User: The target is large ribosomal subunit protein uL18 from Roseobacter denitrificans.

Target sequence: MANSKRQLFIKRRLRVRNKLRKVNAGRVRLSVHRSNKNISVQLIDDVAGKTLASASTLEKDLGVVGKNNIEAAAKVGAAIAERAKKAGVSEAYFDRGGFLFHGKVKAVAEAAREGGLKI

Starting nanobody, numbered sequentially: QVQLQESGGGLVQPGGSLRLSCTASESTVKLFSMGWYRQISGKERELVARIRRDESGADYSDSVKGRFTITRDNTKNTVYLQMNSLKRGDTAVYYCNAAYLTPDDFEKIWGQGTQVTVSS

Co-folded model of the target and the binder:
């Protein structure tokens, strides 16, 4: 049996994403992903279909191994802002996906802004 | 709770200089960045300069590049804004801003603001 409630959520999410892409056509996208133990971000050129830069709590050099807290999220945000600068990207739009804008997701975005990435 | 203490505003002639300072109170929170925004009368608050605690670089608005310099003293949790070659268009209320981390959030706070007036 088809799950009509789930299909409605998927359709609504697709509608919202399509509007965001239309308004932000050609702009680079900062996409956030969370798992049980990690947070990561990608800086994506949707026209070229390429990831321009990324950052993750899995990276040992960030000093947040095994942490999924506000400080770890902020370090990921700071890292992606620096890597965006090296990639020649000064501006992006924030794609929180299906996650709420608070806590760790907010910390990534705010830390990236404080690192000079215009979001 | 973090508190910001600003100083250094005042009246200056065009071409003159002022130095603003802002000190964040001691706290159990981790500072992430400090900086200055300004509000020119009738306009929205805008970034002037920002510096992160753990990086050497600073961000400046285009309107102040080459004239203003932000520096920090991490031992005192203080930032300074050296404002040279001031213009009448720099007249504004200047607000110190700090971003810091708590276990639950990424927070920003503002100083009360200090008036800078550039007039002959």
């Amino acid at each position: 049996m088809a799950n009509s409630k789930r299909q409605l959520f998927i359709k609504r999410r697709l509608r919202v994403r399509n509007k965001l892409r239309k308004v932000n056509a050609g702009r680079v996208r900062l996409s956030v992903h969370r798992s049980n133990k990690n947070i990561s971000v990608q800086l994506i050129d949707d026209v070229a279909g390429k990831t321009l830069a990324s950052a993750s709590t899995l990276e040992k050099d960030l000093g947040v191994v095994g942490k999924n807290n506000i400080e770890a999220a902020a370090k990921v945000g700071a890292a992606i802002a620096e890597r965006a600068k090296k990639a020649g990207v000064s501006e992006a739009y924030f794609d929180r996906g299906g996650f709420l804008f608070h806590g760790k997701v907010k910390a990534v975005a705010e830390a990236a802004r404080e690192g000079g990435l215009k979001i | 709770q973090v508190q910001l203490q600003e100083s250094g505003g005042g009246l200056v002639q065009p071409g003159g200089s002022l130095r603003l300072s802002c000190t964040a109170s001691e706290s159990t929170v981790k500072l992430f960045s400090m900086g200055w925004y300004r509000q020119i009368s009738g306009k929205e608050r805008e970034l002037v300069a920002r510096i992160r605690r753990d990086e050497s670089g600073a961000d400046y608005s285009d309107s102040v590049k080459g004239r203003f310099t932000i520096t920090r003293d991490n031992t005192k949790n203080t930032v300074y804004l050296q404002m040279n070659s001031l213009k009448r268009g720099d007249t504004a209320v200047y607000y110190c801003n700090a971003a810091y981390l708590t276990p639950d959030d990424f927070e920003k706070i503002w100083g009360q603001g200090t008036q800078v007036t550039v007039s002959s």

Advisor: All structures and outcomes here are computed, and none has been measured.

User: What do Arg53Met, Gly57Thr and Ala58Thr do to the nanobody?

Advisor: The predicted effect is positive, so this mutant becomes the template, the design to build on and compare against. The contacts don't explain the gain: none of these CDR2 positions holds steadily to the target before or after, and the binder's Arg52 loses its packing against target Ala78.

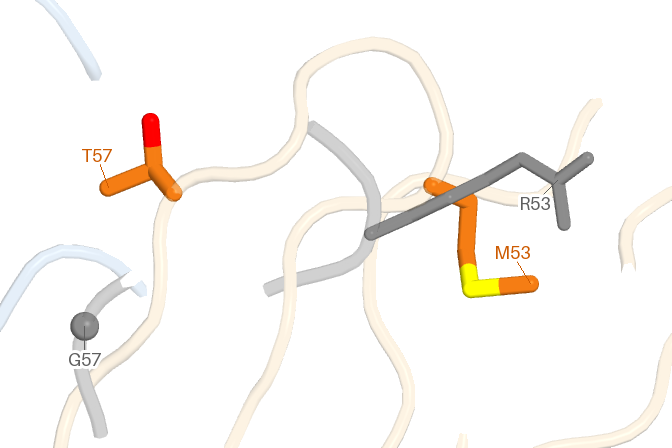
Arg53Met and Gly57Thr, with old side chains gray and new ones orange; target residues, blue in close-ups, are too distant to appear. In every panel, a dashed line is a polar contact in that particular model; a bond that most other predictions lack is treated as absent in the text.

User: What about Arg50Leu, Asp105Glu and Phe106Arg?

Advisor: They are predicted to be very harmful, leaving no reliable binding pose. In the template, CDR2's Arg50 grips target Glu114, while in CDR3 Asp105 pairs with target Lys106 and Phe106 covers Ala74, Ala107, Glu110, Ala111 and Glu114. Leucine cannot form Arg50's side-chain hydrogen bonds, and arginine probably suits the alanine patch poorly.

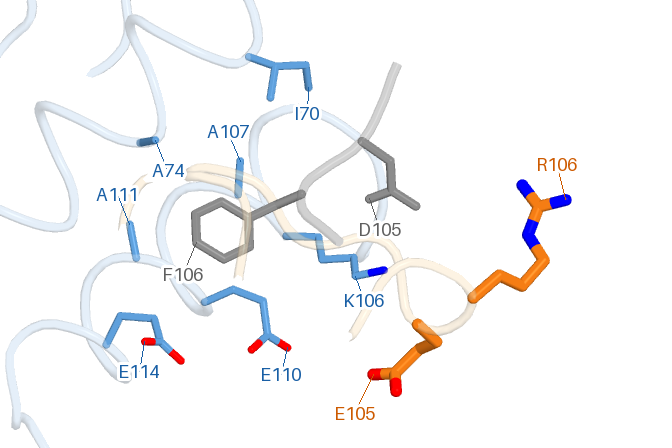
Phe106Arg and Asp105Glu laid onto the template's pose, near target Ala74, Lys106, Ala107, Glu110 and Glu114.

User: And Thr28Asn, Arg52Leu and Asp54Glu?

Advisor: These are predicted to be harmless, but no better, so the template stays. Leu52 packs against target Glu114 and Gly115, where arginine only grazed Ala78. The longer Glu54 forms a salt bridge with target Lys75, the binder's Phe32 picks up Ala78, and CDR1 position 28 still has no lasting contact. Added contacts don't guarantee a gain.

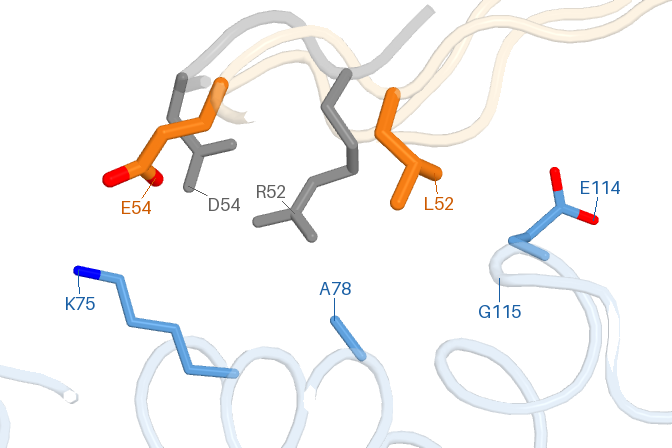
Arg52Leu and Asp54Glu beside target Lys75, Ala78, Glu114 and Gly115.

User: How do Ser33His, Asp54Arg and Asp105Tyr fare?

Advisor: The predicted effect is strongly negative, with no dependable pose. Histidine may be too bulky where CDR1's Ser33 hydrogen-bonds to target Glu114. Arg54 would bring positive charge near target Lys75, and Tyr105 gives up the salt bridge to Lys106.

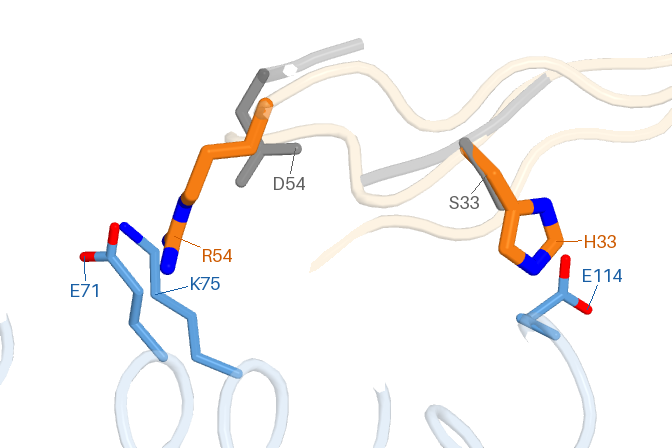
Ser33His and Asp54Arg overlaid on the template's pose, near target Glu71, Lys75 and Glu114.

User: What happens with Arg52Leu, Ser56Pro, Ala99Gly and Leu101Phe?

Advisor: This set is predicted to be helpful and becomes the template. In CDR3, Leu101 packed only against target Glu71, whereas Phe101 spreads over Ile70, Ala74, Ala107, Glu110 and Ala111. Leu52 rests on Ala78, Glu114 and Gly115. Gly99 gives up alanine's contact with Glu114, and Pro56 makes no steady contact.

The pose shifts: the binder's Arg50 gains a hydrogen bond to the Arg113 backbone, Glu55 pairs with Lys75 and Thr57 meets Gly115, while Phe106 leaves Ala74 and Ala107 and Lys30 stops packing against Glu71. Better coverage of nonpolar helical surface plausibly helps, though no mutation is tested alone.

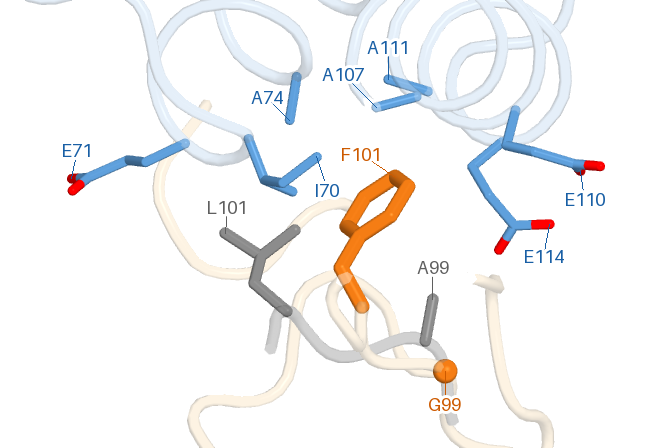
Leu101Phe and Ala99Gly beside target Ile70, Ala74, Ala107, Ala111 and Glu114.

User: What about Phe32Met, Asp54Glu and Lys108Asn?

Advisor: They are predicted to be very harmful, and the pose becomes uncertain. CDR1's Phe32 lies on target Ala74, Ala111 and Glu114, and CDR3's Lys108 forms a salt bridge with Glu114. Losing that ring or that charge seems likelier to blame than Glu54, which appeared in a harmless mutant.

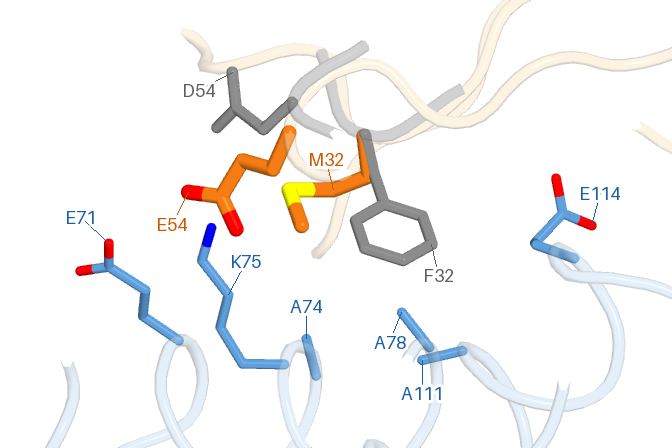
Phe32Met and Asp54Glu placed in the template's pose, near target Ala74, Lys75, Ala111 and Glu114.

User: And Phe32Leu, Glu55Gln and Lys108Asn?

Advisor: Again the predicted effect is strongly negative, without a trustworthy pose. Leucine lacks Phe32's flat face, and the neutral amides cannot keep the salt bridges from Glu55 to target Lys75 and from Lys108 to Glu114. Their shares of the damage can't be separated.

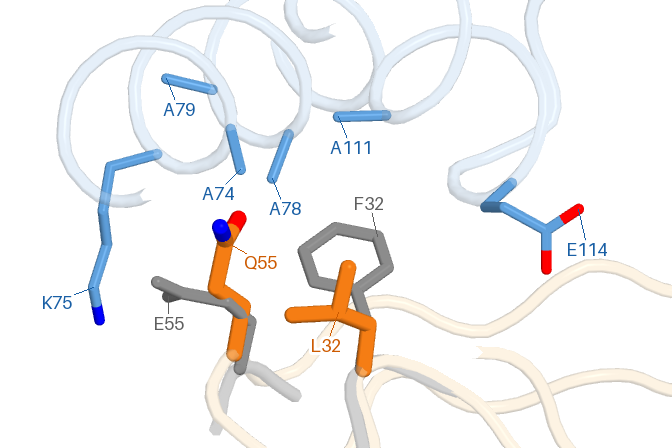
Phe32Leu and Glu55Gln laid onto the template's pose, near target Ala74, Lys75, Ala78 and Glu114.

User: How about Ser33Tyr, Pro103Glu and Phe106Tyr?

Advisor: This mutant's predicted effect is severely negative, and no clear pose emerges. Tyrosine may crowd Ser33's spot beside target Glu114. CDR3's Pro103 only brushes target Ile70 and Gly103 but could shape the loop, and Tyr106 adds a hydroxyl to a ring that packed against Glu110 and Glu114.

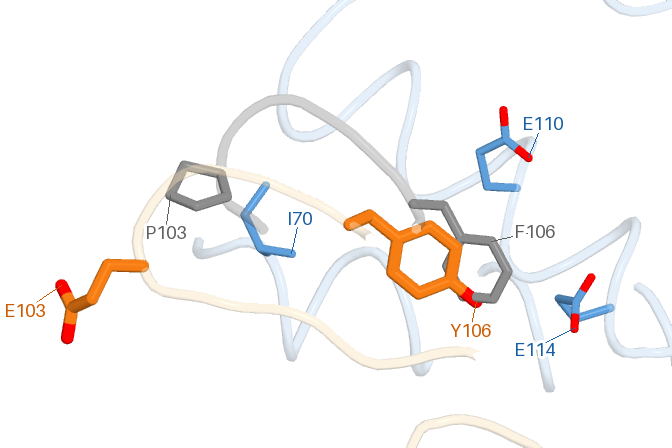
Phe106Tyr and Pro103Glu overlaid on the template's pose, near target Ile70, Glu110 and Glu114.

User: What do Phe32Tyr, Thr58Tyr, Asp59Asn and Lys108Thr do?

Advisor: Together they are predicted to be very harmful, with no convincing pose. Tyr32 may push a hydroxyl into the nonpolar alanine patch, and Thr108 cannot form a salt bridge with target Glu114. The CDR2 changes could also disturb Thr58's backbone hydrogen bond to target Lys85 and Asp59's packing against Gly116.

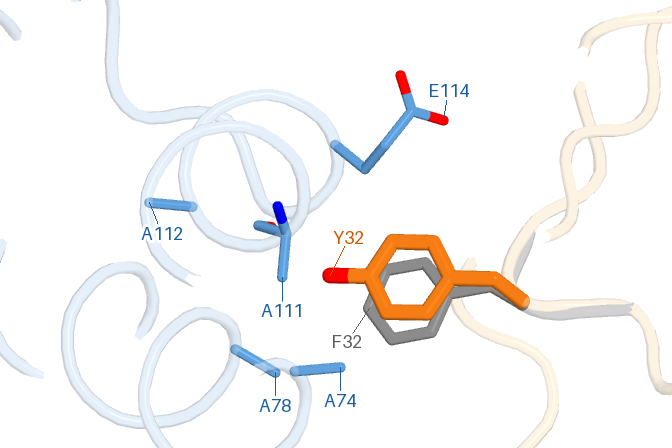
Phe32Tyr placed in the template's pose, near target Ala74, Ala78, Ala111 and Glu114.

User: And Phe32Met, Leu52Thr and Phe101Lys?

Advisor: The predicted effect is strongly negative, and the binder has no well-defined placement. All three original side chains cover largely nonpolar target surface. Lysine would put a charge on Ile70 and the alanines, threonine offers less to Ala78 and Gly115, and methionine is probably a poor substitute for a rigid ring.

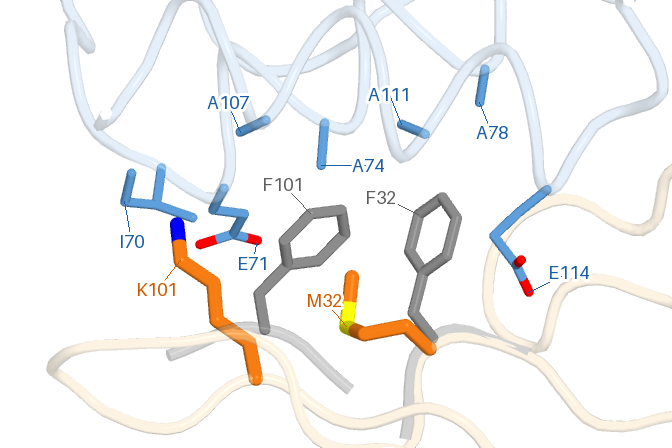
Phe101Lys and Phe32Met laid onto the template's pose, near target Ile70, Ala74, Ala107 and Ala111.

User: What about Glu55Ser, Thr57Gly and Glu107Arg?

Advisor: These are predicted to be helpful, giving a new template. Ser55 gives up the salt bridge and just skims target Lys75 and Ala78. Gly57 loses threonine's packing on Gly115 and grazes Glu82, while CDR3 position 107 still lacks steady contact. The binder's Asp54 gains a backbone hydrogen bond to Lys75, though it also nears the like-charged Glu71. Smaller side chains may let CDR2 settle better, but the contacts explain little.

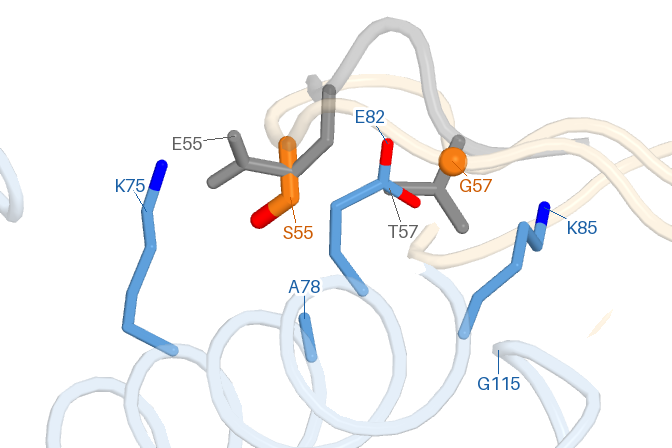
Thr57Gly and Glu55Ser beside target Lys75, Ala78, Glu82 and Gly115.

User: How do Phe32Leu, Arg50Lys and Phe106Leu fare?

Advisor: They are predicted to be harmful. Leu32 keeps only target Ala111, losing Ala74, Ala78 and Glu114, and Leu106 keeps Glu110 but not Glu114. Lys50 retains the salt bridge to Glu114 without arginine's hydrogen bonds to the Arg113 and Glu114 backbone. The binder's Phe101 also slips off Ala107, Glu110 and Ala111 toward Glu71. Matching charge or hydrophobicity appears insufficient when shape changes.

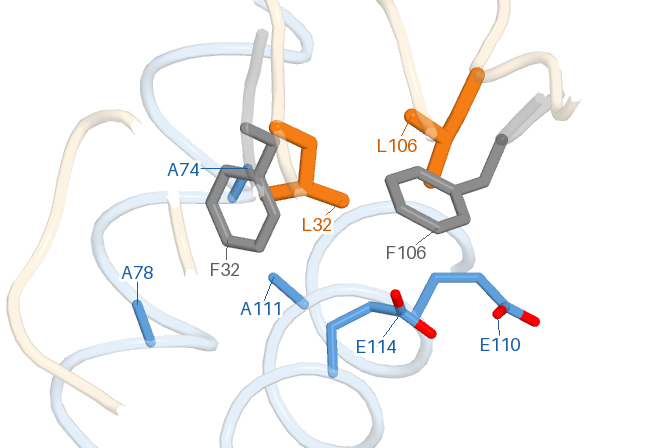
Phe32Leu and Phe106Leu beside target Ala74, Ala78, Glu110, Ala111 and Glu114.

User: And Phe32Leu, Asp59Glu and Asp105Pro?

Advisor: Here the predicted effect is strongly negative, with no reliable pose. Besides the loss of Phe32's ring, proline removes Asp105's salt bridge to target Lys106 and may distort CDR3. The longer Glu59 could also fit less well against target Gly116.

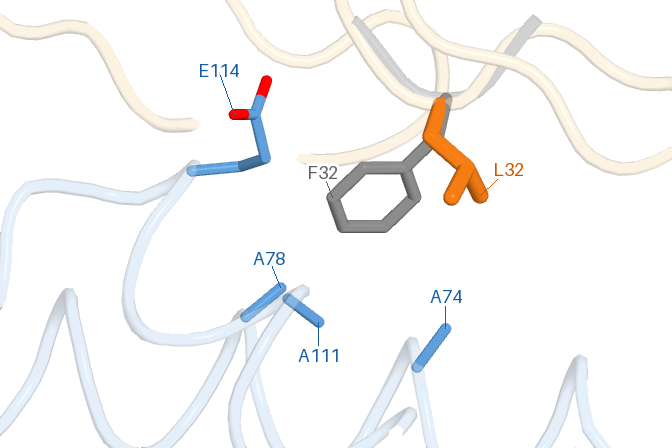
Phe32Leu overlaid on the template's pose, near target Ala74, Ala78, Ala111 and Glu114.

User: What happens with Gly57Tyr, Phe101Met and Phe106Lys?

Advisor: The combination is predicted to be very harmful. The binder moves to a different site, with Met101 on target Val23 and Lys106 on target Ala25. Tyr57 hydrogen-bonds to the target's Asp45 and Gly88 and packs against its Leu52 and Val89. Losing both CDR3 rings probably undermines the original site, and the new contacts don't compensate.

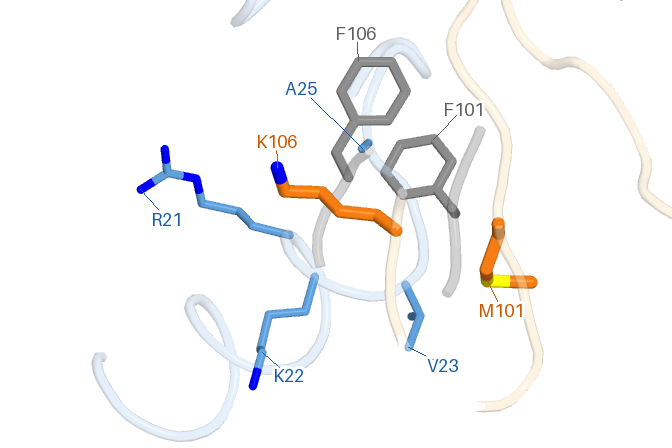
Phe101Met and Phe106Lys, with the old binder laid onto the new pose, near target Arg21, Lys22, Val23 and Ala25.

User: How about Phe32Tyr, Arg50Ile and Leu52Asn?

Advisor: Their predicted effect is severely negative, and no pose can be trusted. Isoleucine cannot reproduce Arg50's salt bridge and hydrogen bonds around target Glu114, while Tyr32 and Asn52 bring polar groups to surface that seems to prefer nonpolar cover.

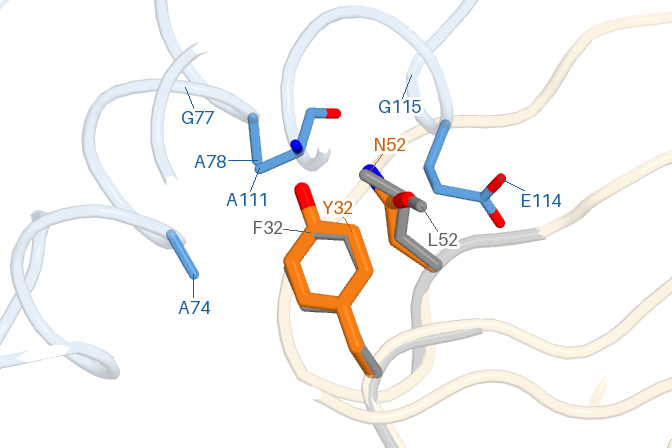
Phe32Tyr and Leu52Asn placed in the template's pose, near target Ala74, Ala78, Glu114 and Gly115.

User: And Leu52Arg, Ser55Asp, Gly99Ala and Phe101Leu?

Advisor: These are predicted to be harmful. Arg52 trades leucine's packing for a position near the like-charged target Lys75, and Leu101 covers only Ile70 and Glu71. Asp55 pairs with Lys75, Ala99 meets Glu114 and Phe106 regains Ala74 and Ala107, but the shifted pose loses hydrogen bonds from the binder's Arg50 to Arg113, Asp54 to Lys75 and Thr58 to Lys85. Three mutations here restore starting residues, which supports the value of Leu52, Gly99 and Phe101 as a group.

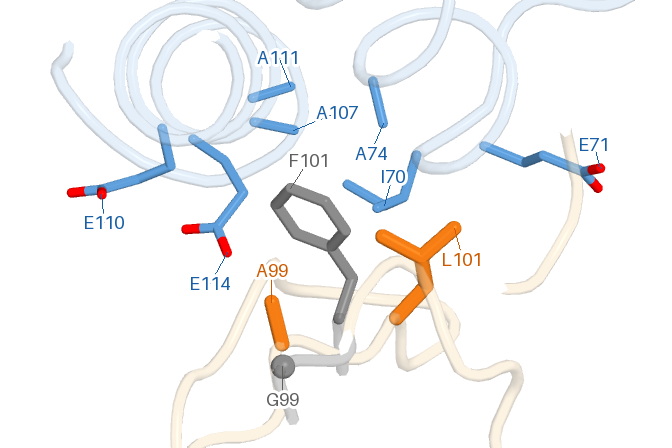
Phe101Leu and Gly99Ala beside target Ile70, Glu71, Ala74, Ala111 and Glu114.

User: Which design is best overall?

Advisor: The template carrying Arg52Leu, Arg53Met, Glu55Ser, Ser56Pro, Ala58Thr, Ala99Gly, Leu101Phe and Glu107Arg, with position 57 back to glycine. It is predicted to be far better than the start, and its modelled interface is confident.

Final sequence: QVQLQESGGGLVQPGGSLRLSCTASESTVKLFSMGWYRQISGKERELVARILMDSPGTDYSDSVKGRFTITRDNTKNTVYLQMNSLKRGDTAVYYCNAGYFTPDDFRKIWGQGTQVTVSS

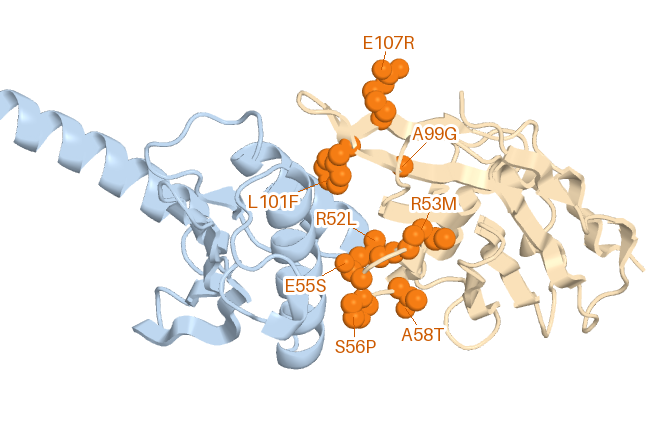
The final complex, with the target pale blue, the binder pale orange and side chains differing from the start as orange spheres.

User: What does this target want from a binder?

Advisor: The predictions favor nonpolar cover for its alanine-rich helices: Phe32 over Ala74, Ala78 and Ala111, Phe101 over Ile70, Ala74, Ala107 and Ala111, Leu52 by Ala78 and Gly115, and Phe106 against Glu110 and Glu114. Target Glu114 is the polar hub, met by the binder's Arg50, small Ser33 and Lys108. Around it, the binder's Lys30, Asp54 and Asp105 pair with target Glu71, Lys75 and Lys106 respectively.

They disfavor replacing the phenylalanines, even with leucine or tyrosine, enlarging Ser33, or giving up Arg50 or Lys108, although each of these was only tried alongside other mutations. A salt bridge from position 55 looks dispensable, and extra contacts are not expected to pay if they cost the central packing.